The starting design was a helical minibinder of 67 residues, set against a diguanylate cyclase from Pseudomonas.

Target sequence: MALLMLDIDRFKLINDNWGHSTGDEVLKHLATLCSALVRPQDLMARYGGEEFCVLMPGIGIEQASVMAETLRAAVAQSVCLPNPQTMLSTAPSPEVRLTISIGVAELLQDDCHSLEELVARADRRLYAAKQNGRNQVVADDALVAMRQT

Starting binder sequence: MKTQSEKEEVKAKLEAFAAIINKGVDGEPLSAEEKLELFKEYGFELYKAAIENGYTDEEIKEIFERN

Predicted starting complex, target first:
Amino acid sequence: MALLMLDIDRFKLINDNWGHSTGDEVLKHLATLCSALVRPQDLMARYGGEEFCVLMPGIGIEQASVMAETLRAAVAQSVCLPNPQTMLSTAPSPEVRLTISIGVAELLQDDCHSLEELVARADRRLYAAKQNGRNQVVADDALVAMRQT
Amino acid sequence: MKTQSEKEEVKAKLEAFAAIINKGVDGEPLSAEEKLELFKEYGFELYKAAIENGYTDEEIKEIFERN
Repeated sequence: MALLMLDIDRFKLINDNWGHSTGDEVLKHLATLCSALVRPQDLMARYGGEEFCVLMPGIGIEQASVMAETLRAAVAQSVCLPNPQTMLSTAPSPEVRLTISIGVAELLQDDCHSLEELVARADRRLYAAKQNGRNQVVADDALVAMRQT
Repeated sequence: MKTQSEKEEVKAKLEAFAAIINKGVDGEPLSAEEKLELFKEYGFELYKAAIENGYTDEEIKEIFERN
């Protein structure tokens, strides 16, 4: 059982430049795009303000990492077309382009004993993905450990 | 050591859980938040019990796909 933790890169910048109504449309765009790419039995849920999780029953770390990279690439290639009537008049563009960072954890390989432990492992790897330059997947603690020194 | 009866019982529970996740209750689909709560309360331990009874990730994946 694998878990992906996803976060929108530089979401504050999107809200500041396009406004919060556009930020909400970007969250919906992400949810719609990613939900269309995961399996029907996968669970995609909003976990926080700009964070999403994907729970993948019966999927190991290797297949979960392939899915995470698929989601990352699809988001990076996508364009959000928000309602022009609700965006700031000073918005830089009628279109919003975005990336996500993803942390991946797996129940057995990462020796997790609860959903909370699985989430905490994926969240630490998500933080490492952001620290490594964003727009990337981290599924291994080697980069996380280096960042903590 | 697990018996064949214990293995069959865990499979039946996992199939019932998968059907709830995929199809909902009484024809009403669950929200993503409700599904996450069910995984927290029941699904995680049931998944671990399936692994302990010798089910592979591929067998569990097939259970979720078929139900």

The binder's second helix laid Ala32, Lys35, Leu36 and Phe39 across target strand residues Leu43, Ala45 and Leu55, and Lys40, Phe44 and Ile51 against target Leu107, Leu108 and Leu115. Binder Tyr47 hydrogen-bonded to the backbone of target Met1 and Gly58, while the third helix ran beside target Gln41 and the Pro57–Ile59 loop. All structures and outcomes here are a model's predictions, plausible but unverified by experiment. Each trial altered the template, meaning the best binder so far.

In trial 1, incorporating Ala32→Met and Phe64→Thr reduced predicted affinity. The alanine had rested on target Ala45 and the phenylalanine on target Gln41 and Pro57, but the variant could not be placed reliably. Crowding at the first site or lost ring contact at the second could have been responsible.

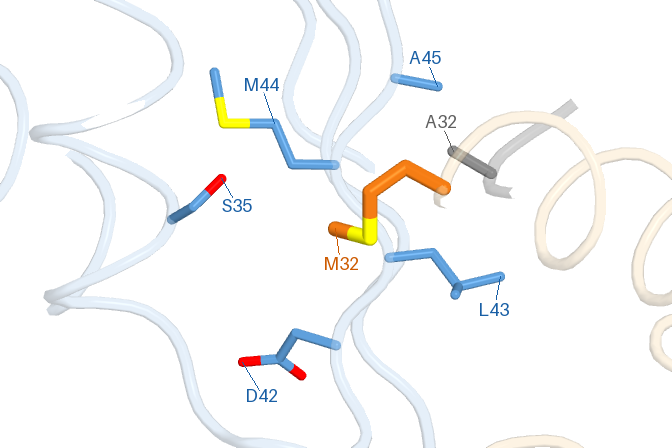
Ala32→Met near target Leu43 and Ala45, with the old side chain gray, the new one orange and target residues blue. The close-ups each come from a single predicted structure, whose polar contacts are dashed; the description keeps to bonds found in a majority of the models.

In trial 2, swapping in Lys61→Leu left an equally good predicted binder. Leucine removed a positive charge near target Arg39, kept contact with target Gly58 and exchanged Ile59 for Gln41, while binder Phe39 lost target Pro57. Gains and losses may have cancelled, and the template kept lysine.

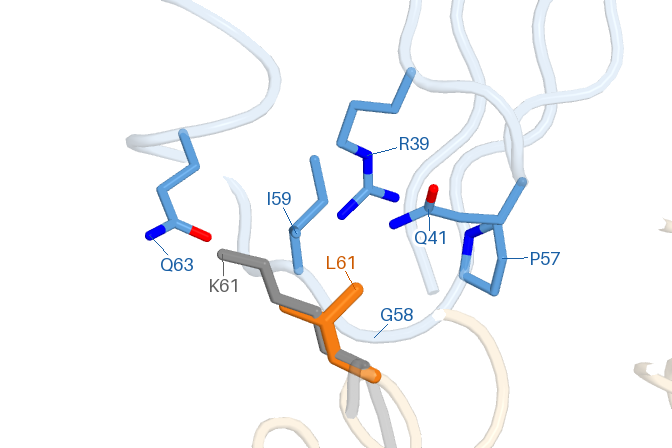
Lys61→Leu near target Arg39, Gln41, Gly58 and Ile59.

With Ile51→Trp, in trial 3, predicted binding dropped sharply. Isoleucine had packed against target Leu108, whereas the tryptophan variant had no dependable binding position. The indole was probably too bulky for this spot.

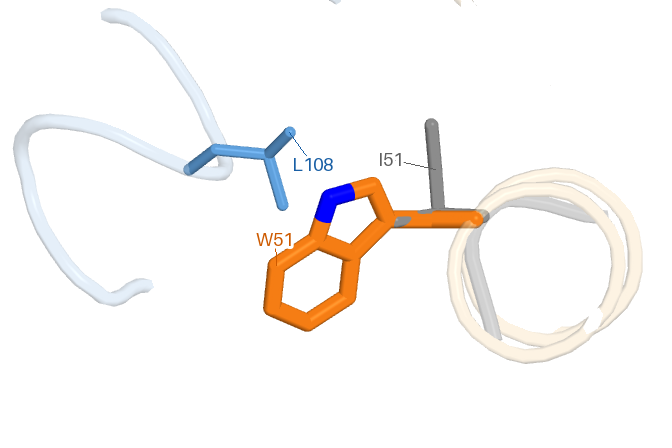
Ile51→Trp beside target Leu108, with the variant laid onto the template's pose.

The Asp57→Leu variant of trial 4 was predicted to bind much less tightly than the template. Aspartate had touched target Gly58, close to the like-charged target Glu106. Leucine removed that charge, yet the model found no convincing complex, suggesting that the site needed a polar group.

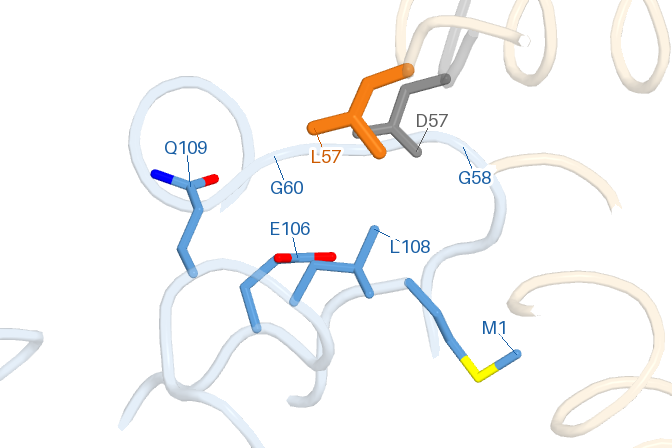
Asp57→Leu near target Met1, Gly58 and Glu106.

Trial 5 combined Glu45→Lys with Asp57→Gln, and the result was greatly improved predicted binding. Glu45 had only grazed target His113, and lysine made no lasting contact. Gln57 still touched target Gly58, reached target Leu108, and hydrogen-bonded to target Glu106 and the Met1 backbone. Binder Lys48 also gained a hydrogen bond to the target Cys112 backbone. A neutral amide plausibly turned repulsion into attraction, although neither replacement was tested alone. Both entered the template.

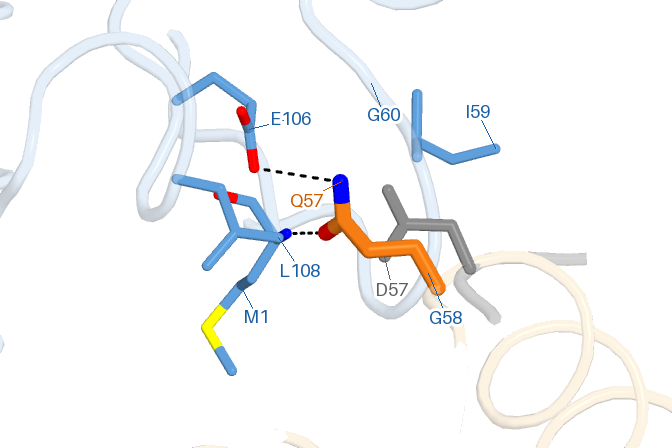
Asp57→Gln near target Met1, Gly58, Glu106 and Leu108.

Incorporating Phe64→Tyr in trial 6 lowered predicted affinity. Tyrosine touched target Gln41 and Pro57 just as phenylalanine had, but binder Lys48 lost its bond to target Cys112. The local contacts did not explain the cost of the added hydroxyl.

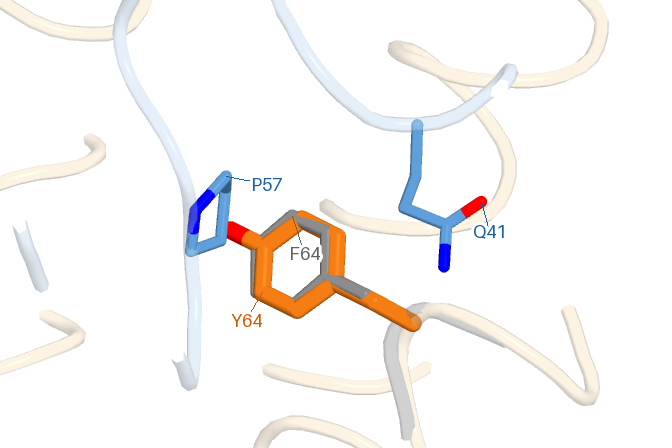
Phe64→Tyr beside target Gln41 and Pro57.

Swapping in Leu36→Glu in trial 7 gave a far weaker predicted binder. Leucine had covered target Leu43 and Cys53, and with glutamate the docking became uncertain. Burying a carboxylate against this nonpolar patch would probably have cost hydration with little in return.

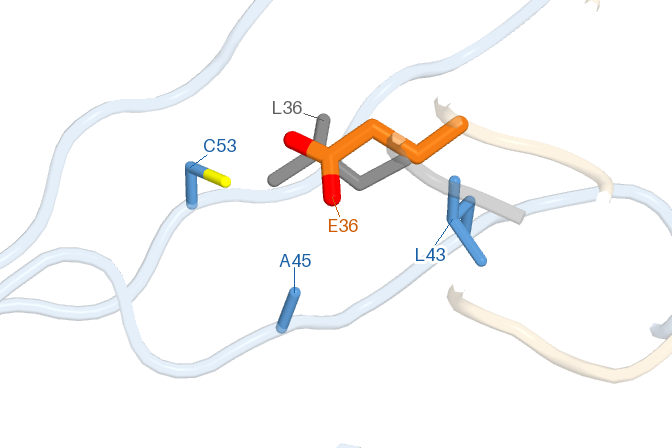
Leu36→Glu near target Leu43, Ala45 and Cys53.

Given Ile51→Val, in trial 8, computed binding fell. Valine still reached target Leu108, but binder Phe64 lost target Gln41. With both a smaller and a larger residue faring worse, isoleucine appeared well matched to the space.

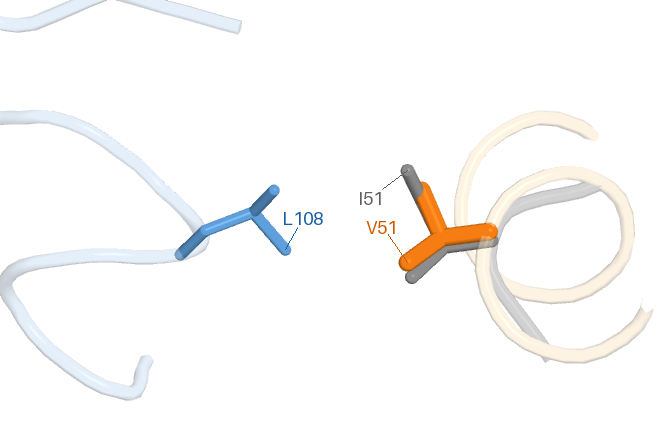
Ile51→Val beside target Leu108.

Trial 9's Phe64→Ile variant was expected to bind far less tightly than the template. The ring's packing on target Gln41 and Pro57 gave way to an unresolved interface. Isoleucine is also hydrophobic, so shape seemed to matter here.

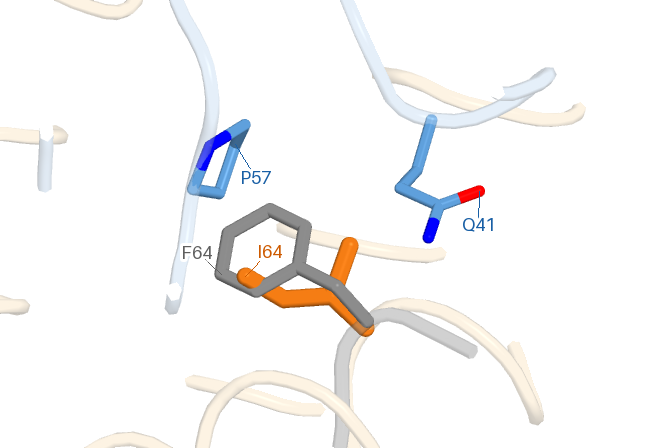
Phe64→Ile beside target Gln41 and Pro57.

For Gln57→Glu with Glu65→Leu, in trial 10, the outcome was much poorer predicted binding, and no trustworthy structure emerged. Glu65 had only brushed target Arg39 and Gln41, whereas Gln57 had bonded to target Met1 and Glu106. Glutamate lacks the amide's hydrogen donor and would repel Glu106, making it the likelier cause, though the pair could not establish this.

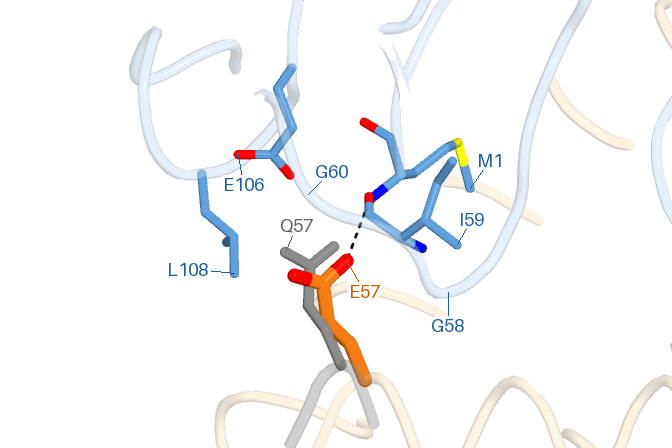
Gln57→Glu near target Met1, Gly58 and Glu106.

In trial 11, incorporating Lys48→Arg raised predicted affinity. Arginine preserved lysine's contact with target Leu107 and its hydrogen bond to the target Cys112 backbone, and added packing on target His113. Binder Phe44 also gained contact with Cys112. The larger side chain probably covered this loop better, and it joined the template.

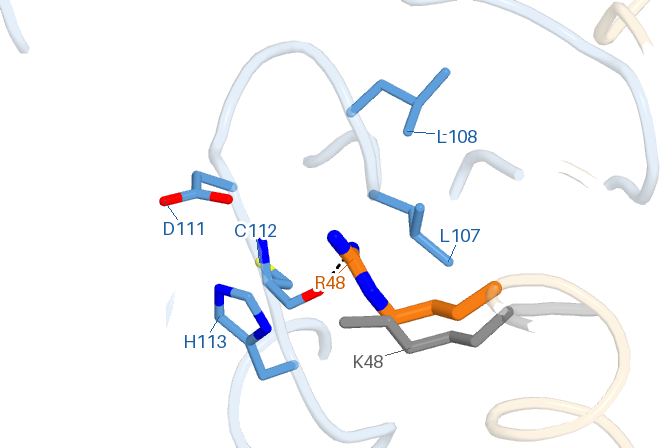
Lys48→Arg near target Leu107, Cys112 and His113.

Swapping in Phe44→Val in trial 12 produced a stronger predicted binder. Valine retained target Leu107, Ser114 and Leu115 but gave up Cys112, His113 and Leu118. Binder Leu36 now reached target Leu115, and binder Arg48 traded packing on target Leu107 for a hydrogen bond to its backbone and a salt bridge with target Asp111. Although binder Phe64 lost target Gln41, the smaller residue apparently let the helix settle more favorably. Val44 was carried forward.

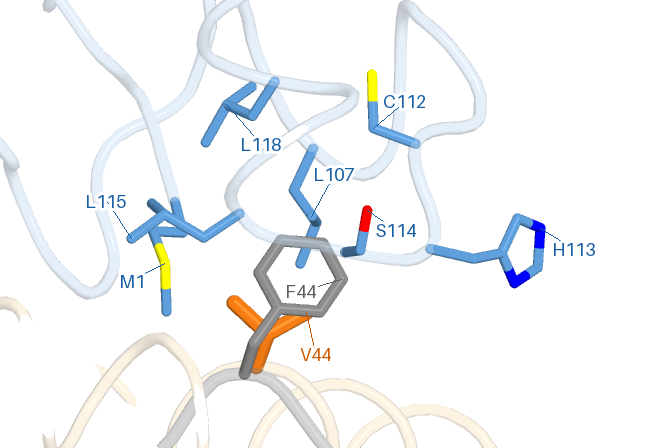
Phe44→Val near target Leu107, Ser114, Leu115 and Leu118.

With Leu36→Lys and Lys61→Gln together, in trial 13, predicted binding declined. Leucine had nestled among target Leu43, Tyr47, Cys53 and Leu115, while lysine lost Cys53 and only skimmed the rest. Gln61 kept target Gly58 but lost Ile59. The earlier single replacements suggested that a charge at position 36 was the greater problem, without proving it.

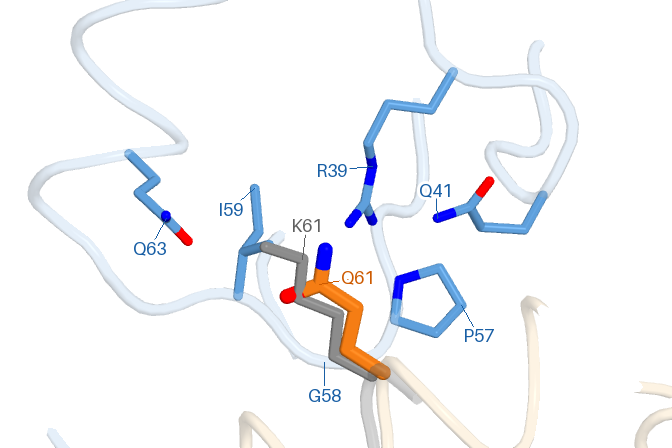
Lys61→Gln near target Arg39, Gly58 and Ile59.

The trial 14 variant, carrying Lys40→Val and Val44→Met, bound much less tightly than the template in the model. Val40 still touched target Leu115 but lost lysine's packing and salt bridge with target Glu116. Met44 added target Met1 to valine's contacts, while binder Leu36 lost target Tyr47, Cys53 and Leu115. The missing charge pair, the renewed bulk or both may have unseated the helix.

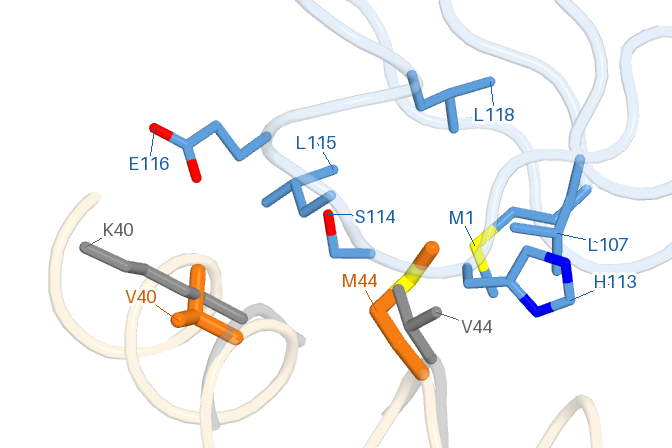
Val44→Met and Lys40→Val near target Met1, Leu107, Leu115 and Glu116.

Trial 15 tested Glu65→Leu alone, and predicted binding was essentially unaffected. Glutamate had lain at the fringe of target Arg39 and Gln41, and leucine merely grazed Gln41. The template kept Glu65. This tolerance pointed further toward Gln57→Glu as the cause in trial 10, although the template had since changed.

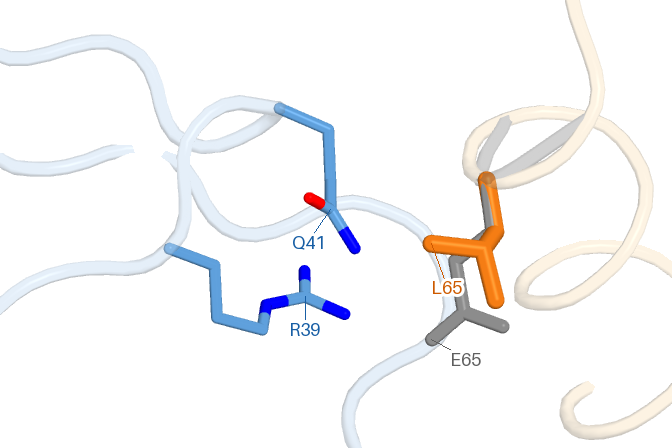
Glu65→Leu beside target Arg39 and Gln41.

Incorporating Phe64→Val in trial 16 weakened predicted affinity. Valine touched both target Gln41 and Pro57, whereas phenylalanine now touched only Pro57, so the added contact did not account for the result. A flat, unsubstituted ring may simply have fitted the proline best.

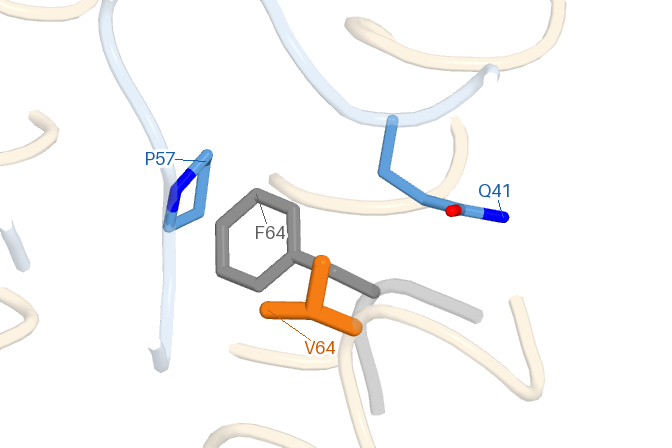
Phe64→Val beside target Gln41 and Pro57.

Swapping in Arg48→Leu in trial 17 left predicted binding about as good as before. Leucine gave up the salt bridge with target Asp111 and the backbone bonds to target Leu107 and Cys112, but packed on Leu107 and His113. Nonpolar contact apparently compensated for the polar losses. Arginine remained in the template.

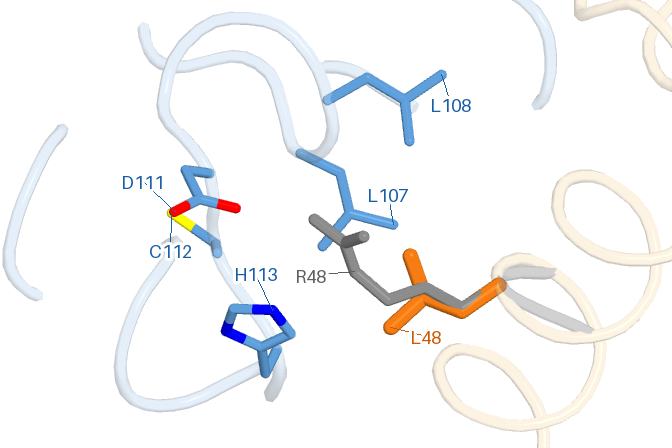
Arg48→Leu near target Leu107, Asp111, Cys112 and His113.

Given Ala32→Gly, in trial 18, computed binding stayed level. Alanine's packing on target Ala45 became a light touch along target Leu43 to Ala45. Meanwhile binder Glu33 reached Ala45 and hydrogen-bonded to the target Arg46 backbone, and binder Phe39 gained target Leu43. These contacts may have offset the missing methyl group, and alanine was retained.

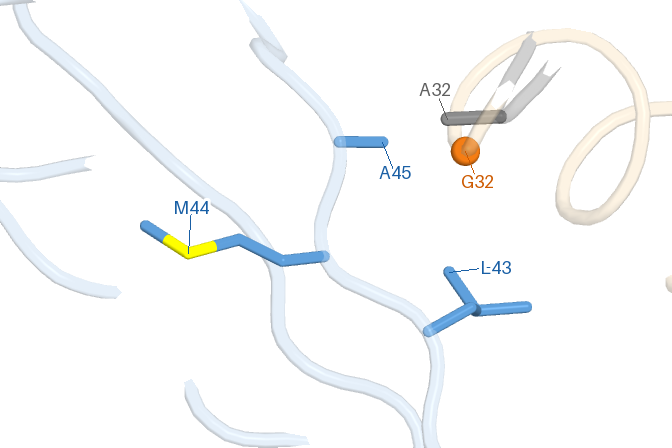
Ala32→Gly near target Leu43, Met44 and Ala45.

The best design was therefore that of trial 12, carrying Phe44→Val, Glu45→Lys, Lys48→Arg and Asp57→Gln. It had a confidently modelled interface and was predicted to bind far better than the starting design.

Final binder sequence: MKTQSEKEEVKAKLEAFAAIINKGVDGEPLSAEEKLELFKEYGVKLYRAAIENGYTQEEIKEIFERN

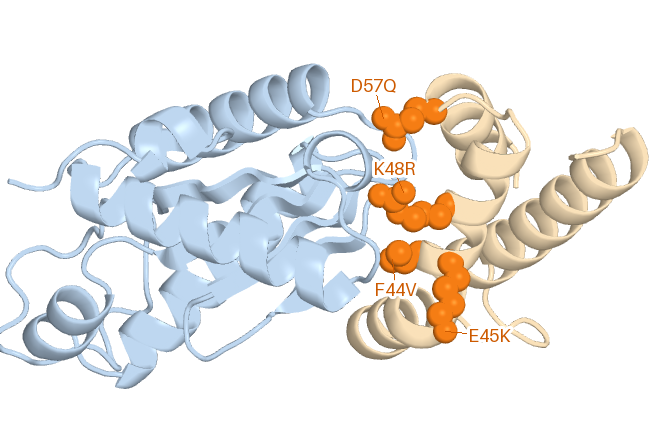
The final complex, with the target pale blue, the binder pale orange and side chains that differ from the start as orange spheres.

Overall, the predictions favored a binder with a closely fitted nonpolar face: leucine at 36 for the patch around target Leu43 and Cys53, compact valine at 44 by target Leu107 and Leu115, isoleucine at 51 against target Leu108, and phenylalanine at 64 on target Pro57. Binder Lys35, Phe39 and Tyr47 also carried the interface but were never varied.

Around that face, the predictions favored neutral, polar glutamine at 57 near target Met1 and Glu106, and lysine at 40 opposite target Glu116, though the support for both came from paired replacements. Position 48 did comparably well with arginine or leucine, each reaching target His113. Position 32 tolerated glycine, and 61 and 65 tolerated leucine, without predicted gain. The choices to avoid were a charge at 36, a much larger or a smaller residue at 51, leucine and probably acids at 57, and any of the tested substitutes for the phenyl ring at 64.